The target was the chemotaxis protein CheX from Micrococcales, or possibly one domain of it: MTNASPIEAEYLDSIVSTVWESLFGEPTVATPASPAPPDSVRAQVDIRGSWSGSVVVSCTRDVASGLTRDLLALPPDLPPAPDEVRDALGEIANIVAGNVKSLLPDHATLGLPEVHQDGSAEPSGPDTVAATYLATAGNLRVAVTTLEDPR

The starting design was a 90-residue minibinder: SRRERVRELLERVLDIVERDPDDIDEIIDILEALIEATPNPMARRLFRRAREKLREADGDEDLAREGFQLIYKAAFFFRHYYERLYDEER

Structure prediction before any mutation:
Amino acid sequence: MTNASPIEAEYLDSIVSTVWESLFGEPTVATPASPAPPDSVRAQVDIRGSWSGSVVVSCTRDVASGLTRDLLALPPDLPPAPDEVRDALGEIANIVAGNVKSLLPDHATLGLPEVHQDGSAEPSGPDTVAATYLATAGNLRVAVTTLEDPR
Amino acid sequence: SRRERVRELLERVLDIVERDPDDIDEIIDILEALIEATPNPMARRLFRRAREKLREADGDEDLAREGFQLIYKAAFFFRHYYERLYDEER
């Protein structure tokens, strides 16, 4: 039994485009994935079921702040609070992961989002599907990584 | 249940926004109940922001429309949370 990725890049692009249109009213442009820079903020949601893996959304702190300000309609001179940024990025990861889950043939469960600002590496494996999405706020990396080995 | 109460309040407020958007006081009353009842943090923050916009509007249709847009965004987060992710009580 293989635990291969449930999606191809075209499906990931469609998911992210749909999510961006819903949240921000804008399209995205997909580009080949770029490595996350040091000190990136990342939000991770794990999926467990007949397929197990992780969905990770990552961007710089400045991009995360801009997305949060836009989502909450904050005044331009009011920086978002750190917990607002964490909640916003985590919820974006939730929504992407929910769309990935909906493509699975069998029931799966999602973990709660975890947001990391310590520069730790995201999960990786041979069945990672990832891209970098260009949006008004800046670049966003989205990756779907299959958990390779239950041991 | 909390989920059913939030769903009912959300359906009520969206119905009023669609059919009788001038009833700002009733929309604000429902938003206050939503802020108290909603467990999703982004939806709760958006309901608070919507309430602030509607309180500020004072007849300004553009500000009221901004408030309604925030309610629609909160509904998106709530439905995703309860319709796709809400298995943890299980």

The site on CheX was mostly helical, with greasy side chains (Leu23, Leu71, Leu72, Ile95) beside an acidic stretch (Asp83, Glu84, Asp87, Glu91). The binder faced it with its third helix, carrying Met42, Arg45 and Arg49, and its fourth, carrying Phe76, Phe77 and His80.

Every structure and effect here came from computed comparisons, and nothing was measured. Each variant was made from the best design so far, called the parent, and judged against it.

## Variant 1: Met42

Changing Met42 to His sent predicted binding sharply down. In the parent, this helix 3 methionine lay against the target's Leu71, Leu72, Asp87, Ala88 and Glu91. The variant had no reliable docked structure. A rigid, polar ring was probably a poor substitute for a flexible chain among those leucines.

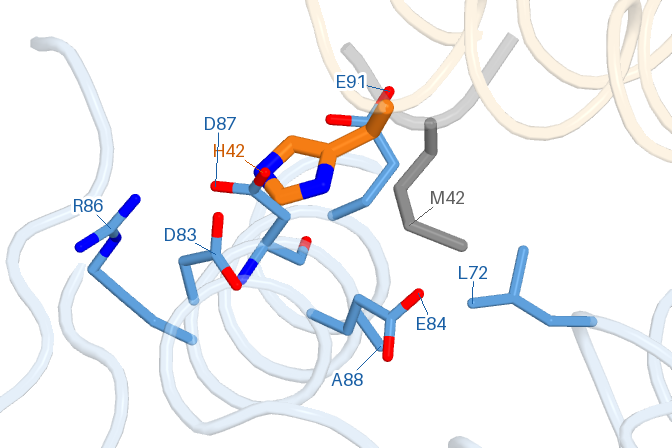
Met42 to His on the parent's pose, near target Leu72, Asp87, Ala88 and Glu91, with the old side chain gray, the new one orange and target residues blue. In every panel, a dashed line is a polar contact in that particular model; only those that persist from model to model count as bonds in the text.

## Variant 2: Pro41 and Lys73

With Pro41 to Leu and Lys73 to Leu in place, the target was predicted to be engaged far less well. Pro41, on helix 3, had rested on the target's Asp87, while Lys73, on helix 4, had grazed its Leu23, Asp70 and Leu71. No dependable complex emerged, and either mutation could have been responsible.

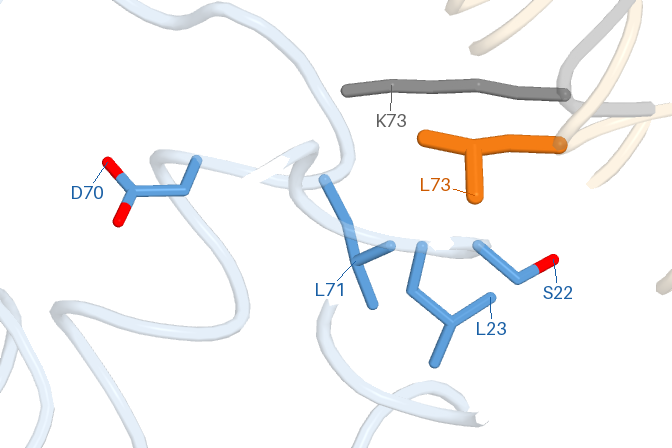
Lys73 to Leu, with target Ser22, Leu23, Asp70 and Leu71.

## Variant 3: Asn40, Arg45 and His80

After Asn40 to Trp, Arg45 to Met and His80 to Asp, predicted affinity was lower. Trp40, in a loop, lost asparagine's hydrogen bond to the target's Glu91, although the binder's Tyr82 picked one up. Met45 stayed against the target but could not keep arginine's salt bridges to Asp83, Glu84 and Asp87. Asp80 left the target's Ile95 and only brushed Ser22. Trading positive charge for negative near an acidic surface plausibly hurt, though no mutation was isolated.

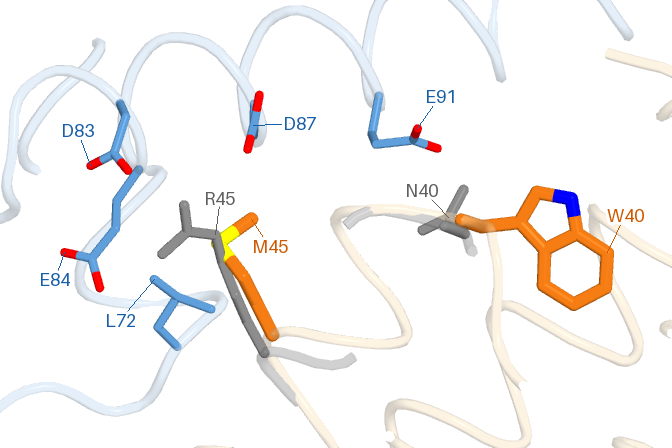
Arg45 to Met and Asn40 to Trp, with target Asp83, Glu84, Asp87 and Glu91.

## Variant 4: Met42 and Glu88

The pairing of Met42 to Gln and Glu88 to Trp was classed as strongly reducing predicted affinity. It could not be placed confidently on CheX. The binder's Glu88, in a loop, had made no lasting contact, so suspicion fell on putting a polar amide where methionine had met the target's leucines.

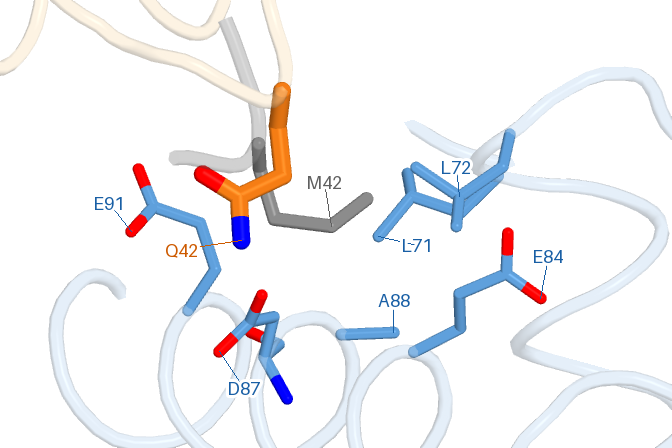
Met42 to Gln, with target Leu71, Leu72, Ala88 and Glu91.

## Variant 5: Tyr81

For Tyr81 to His, the predicted change in binding was an increase. The tyrosine, on helix 4, had no stable contact with CheX, and histidine only skimmed the target's Glu91 and Asn94. A smaller polar ring may have suited those neighbors, but such light contact hardly explained the gain. This variant became the parent.

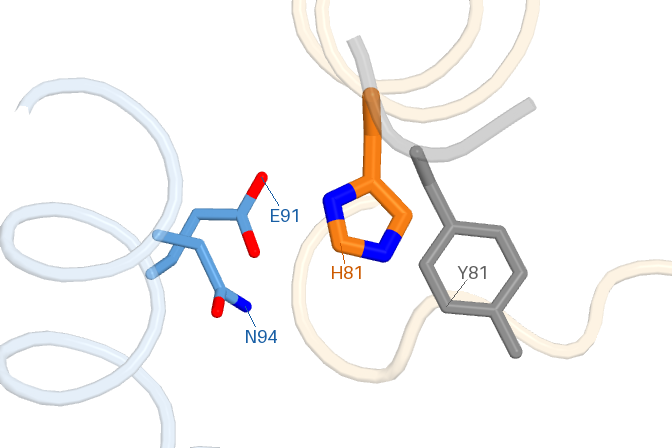
Tyr81 to His, with target Glu91 and Asn94.

## Variant 6: Arg84

The computed effect of Arg84 to His was about neutral for binding. Arginine, late in helix 4, had made no sustained contact. Histidine came lightly against the target's Gly98, Lys101, Ser102 and Leu110, and the binder's Leu85 gained contact with Asn94. These additions apparently counted for little, and the parent was kept.

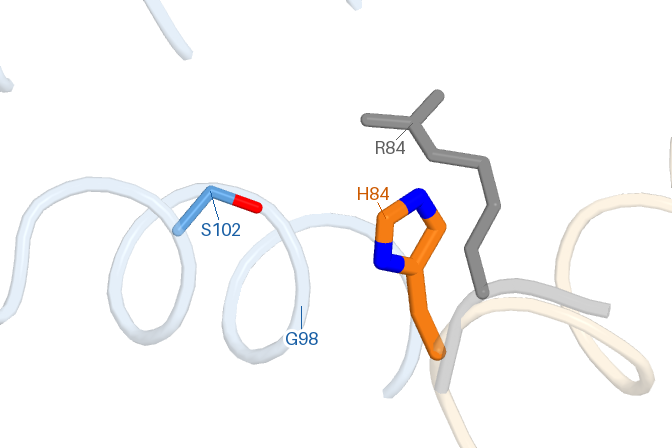
Arg84 to His, with the old binder laid onto the new pose beside target Gly98 and Ser102.

## Variant 7: Phe76

Changing Phe76 to Trp left predicted binding about where it was. The larger ring kept phenylalanine's contacts with the target's Ser22 and Leu23 and also reached Ile95. There seemed to be room here but little reward for filling it, so Phe76 stayed.

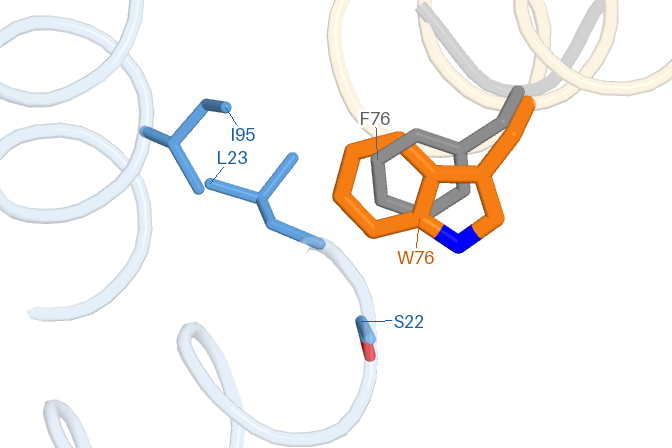
Phe76 to Trp, with target Ser22, Leu23 and Ile95.

## Variant 8: Asn40, Leu70 and Leu85

With Asn40 to Gln, Leu70 to Met and Leu85 to Phe in place, the modelled binder engaged the target about as well as the parent did. Gln40 preserved the hydrogen bond to the target's Glu91. On helix 4, Met70 settled against the target's Ala73, which leucine had only brushed, and Phe85 covered Gly98 as leucine had. Each swap kept the side chain's general character, and none was carried forward.

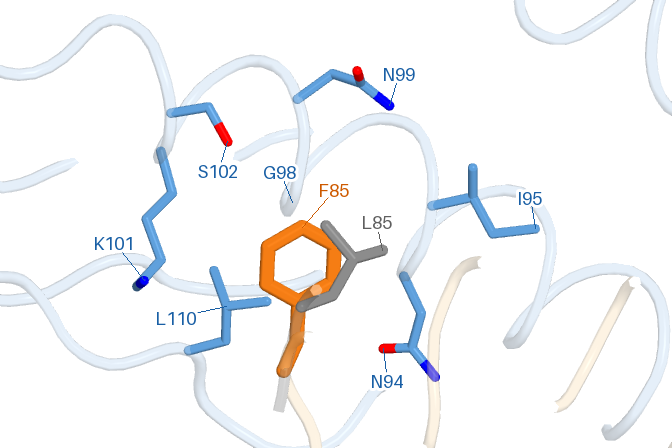
Leu85 to Phe, with target Asn94, Gly98 and Leu110.

## Variant 9: Met42

After Met42 to Leu, predicted affinity was far lower. Leucine still touched the target's Leu71, Leu72 and Glu91 but lost Asp87 and Ala88. Being hydrophobic was evidently not enough. Together with the histidine and glutamine variants, this suggested that the spot needed methionine's long, unbranched, nonpolar shape.

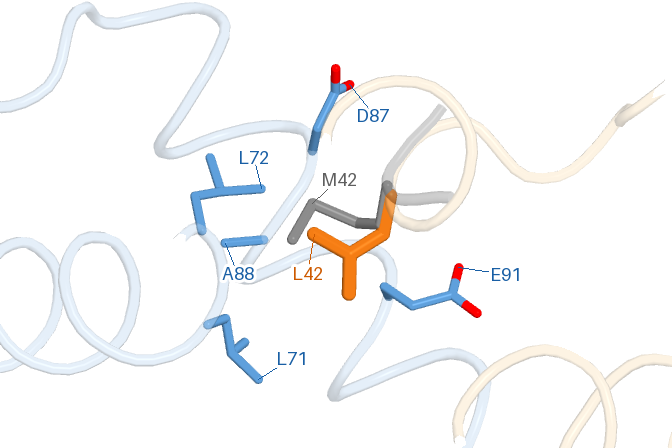
Met42 to Leu, with target Leu71, Leu72, Asp87, Ala88 and Glu91.

## Variant 10: Arg49 and Phe76

Arg49 to Ile with Phe76 to Tyr came out as strongly affinity-reducing in the prediction. Arg49 had hydrogen-bonded to the backbone of the target's Leu72 and Ala73 and leaned on Leu74. Isoleucine, with no side-chain donor, only rested on Leu72, and the binder's Arg45 lost its own contact there. Tyr76 touched the same residues as the tolerated tryptophan. That made the lost hydrogen bonds the likelier cause, without clearing tyrosine's hydroxyl.

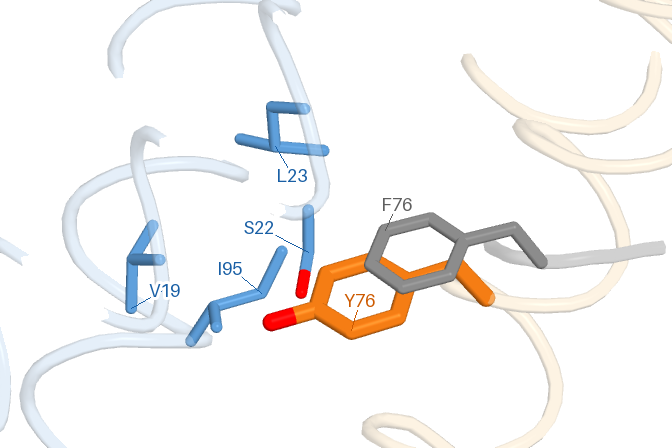
Phe76 to Tyr, with target Val19, Ser22, Leu23 and Ile95.

## Variant 11: Phe77

For Phe77 to Tyr, the predicted change in binding was a decrease. The ring stayed against the target's Leu23 and Glu91 but left Ile95. The binder's Lys73, which in this parent hydrogen-bonded to the target's backbone, also lost its bond to Asp70. The added hydroxyl may have been awkward in this largely greasy spot.

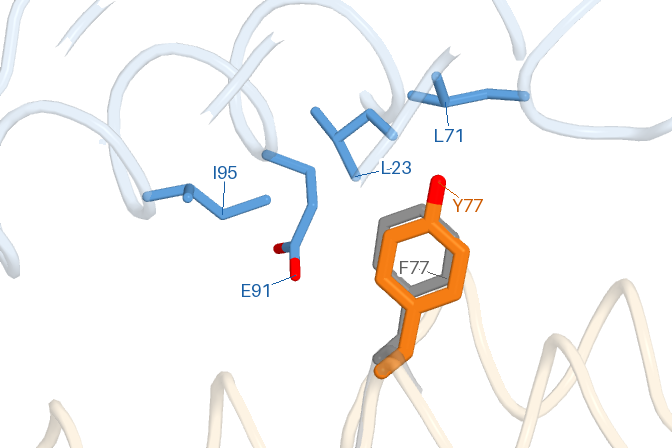
Phe77 to Tyr, with target Leu23, Leu71, Glu91 and Ile95.

## Variant 12: Leu85 and Glu88

Together, Leu85 to Met and Glu88 to Leu were computed to be unfavorable for binding. Position 85 shifted from the target's Gly98 to Asn94 and Ile95. The binder's Glu88 had rested on the target's His107 in this parent, and leucine found no lasting partner. Either the shift or the lost contact could have mattered.

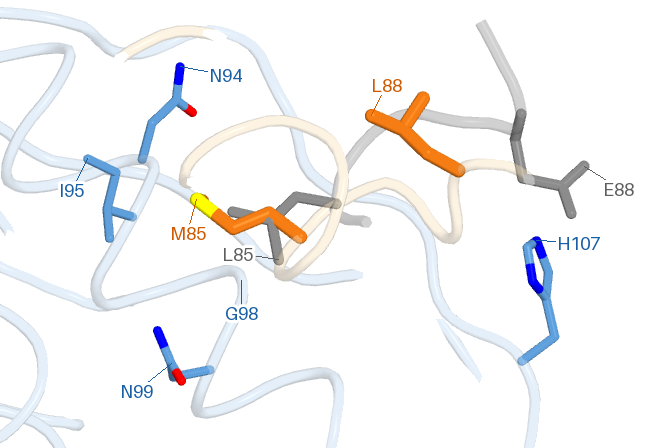
Leu85 to Met and Glu88 to Leu, with target Asn94, Ile95, Gly98 and His107.

## Variant 13: Lys73 and Phe77

Changing Lys73 to Tyr and Phe77 to Arg made predicted binding fall steeply, leaving no trustworthy pose. Lys73 had hydrogen-bonded to the backbone of the target's Asp70 and Leu71, a job a stiff ring might struggle to copy. Arginine put a charge where Phe77 had met the target's Leu23 and Ile95. Both were plausible liabilities.

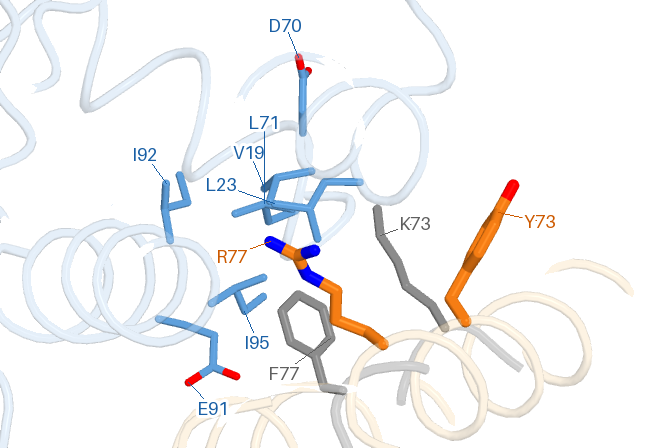
Phe77 to Arg and Lys73 to Tyr on the parent's pose, with target Leu23, Asp70, Leu71 and Ile95.

## Variant 14: Phe47, Phe77 and His81

With Phe47 to Leu, Phe77 to Ile and His81 to Tyr in place, the target was predicted to be engaged better. Position 47, on helix 3, had no regular contact before or after. Ile77 kept the target's Glu91 but lost Leu23 and Ile95, and the restored Tyr81 just grazed Asn94.

The new contacts came elsewhere: the binder's Leu46 met the target's Leu71, and its Leu70 met Leu72 and Ala73, although Arg45 left Leu72. Smaller nonpolar side chains may have let the helices settle differently, but no single mutation could be credited. This became the parent.

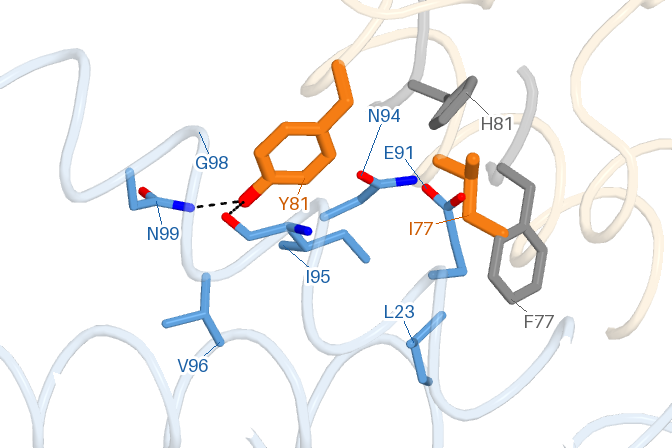
Phe77 to Ile and His81 to Tyr, with target Leu23, Glu91, Asn94 and Ile95.

## Variant 15: Lys73, Tyr81 and Arg84

After Lys73 to Gln, Tyr81 to Leu and Arg84 to Gln, predicted affinity was much lower, and the docking was uncertain. Tyr81 had been marginal, and Arg84 had lain against the target's Leu110. Lys73 seemed the greater loss, having hydrogen-bonded to the backbone of the target's Leu23, Asp70 and Leu71. A shorter, neutral glutamine would probably serve those carbonyls less well.

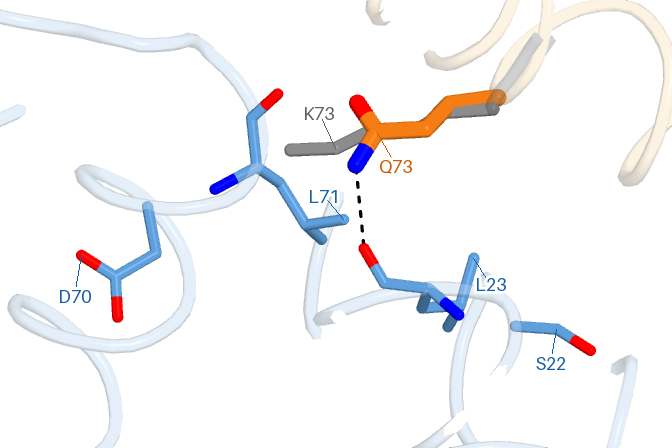
Lys73 to Gln, with target Ser22, Leu23, Asp70 and Leu71.

## Variant 16: Met42, Arg45 and Arg49

The combination of Met42 to Ile, Arg45 to Ile and Arg49 to Glu was classed as greatly reducing predicted affinity. No convincing complex formed. It removed methionine's fit against the target's leucines, Arg45's salt bridges to Asp83 and Asp87, and Arg49's backbone hydrogen bonds all at once, so their separate costs were unknown.

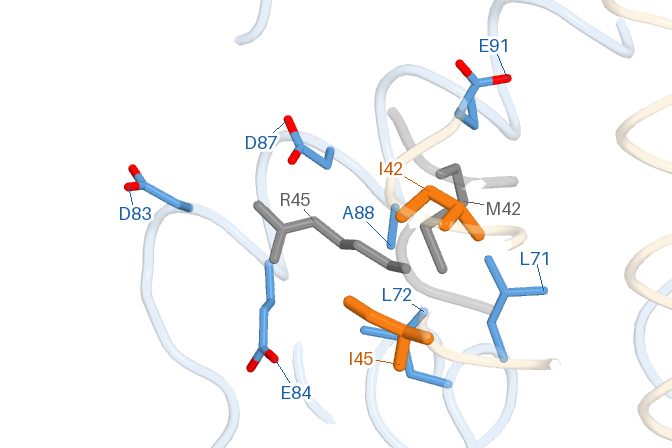
Met42 to Ile and Arg45 to Ile, with target Leu71, Leu72, Asp83, Glu84 and Asp87.

## Variant 17: His80 and Arg84

For His80 to Gln with Arg84 to His, the predicted change in binding was an increase. His80 had no firm contact in this parent, whereas glutamine lay on the target's Ile95 and hydrogen-bonded to Asn99. His84 traded the target's Leu110 for Gly98 and formed hydrogen bonds to Ser102 and, through backbone, Lys101. The binder's Ile77 gained the target's Leu23, while Pro41 left Asp87.

His84 alone had been neutral in an earlier parent, so the gain may have come from Gln80, the pairing or the changed background. Both mutations were kept.

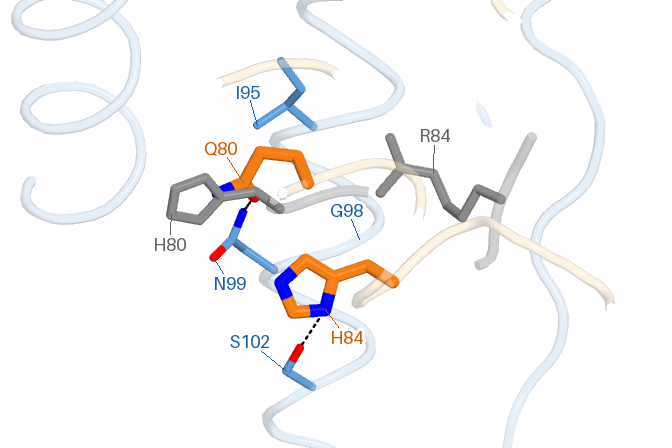
Arg84 to His and His80 to Gln, with the old binder laid onto the new pose beside target Ile95, Gly98, Asn99 and Ser102.

## What CheX wanted from a binder

Variant 17 was the best design overall: SRRERVRELLERVLDIVERDPDDIDEIIDILEALIEATPNPMARRLLRRAREKLREADGDEDLAREGFQLIYKAAFIFRQYYEHLYDEER

It differed from the start by Phe47 to Leu, Phe77 to Ile, His80 to Gln and Arg84 to His. Its interface was modelled confidently, and its predicted binding was far better than the starting design's.

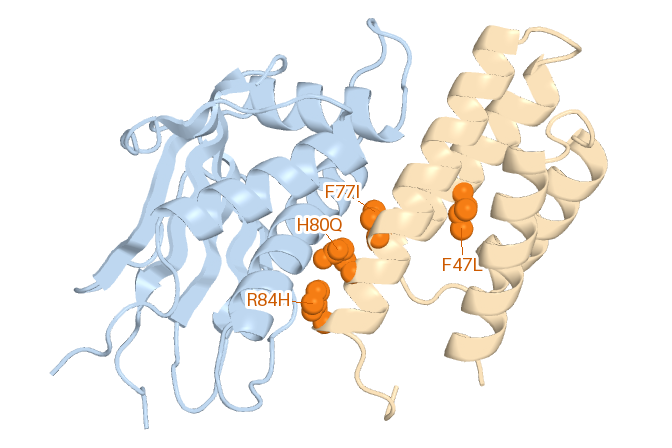
The final complex, with CheX pale blue, the binder pale orange and side chains that differ from the start as orange spheres.

On helix 3, the predictions favored methionine at 42, against the target's Leu71, Leu72 and Ala88. They also favored long, positive side chains: Arg45 for the target's acidic stretch, and Arg49 and helix 4's Lys73 for its backbone carbonyls. Every variant replacing one of these fared worse, though only Met42 was changed alone.

Elsewhere, they favored an amide at 40 for the target's Glu91, Phe or Trp at 76 over its Ser22 and Leu23, and a nonpolar residue at 77. The best design added Gln80 and His84 as hydrogen-bonding partners for the target's Asn99 and Ser102.

The predictions argued against branched or polar replacements at 42, stripping the positive charge from 45, 49 or 73, and putting a hydroxyl or a charge at 77.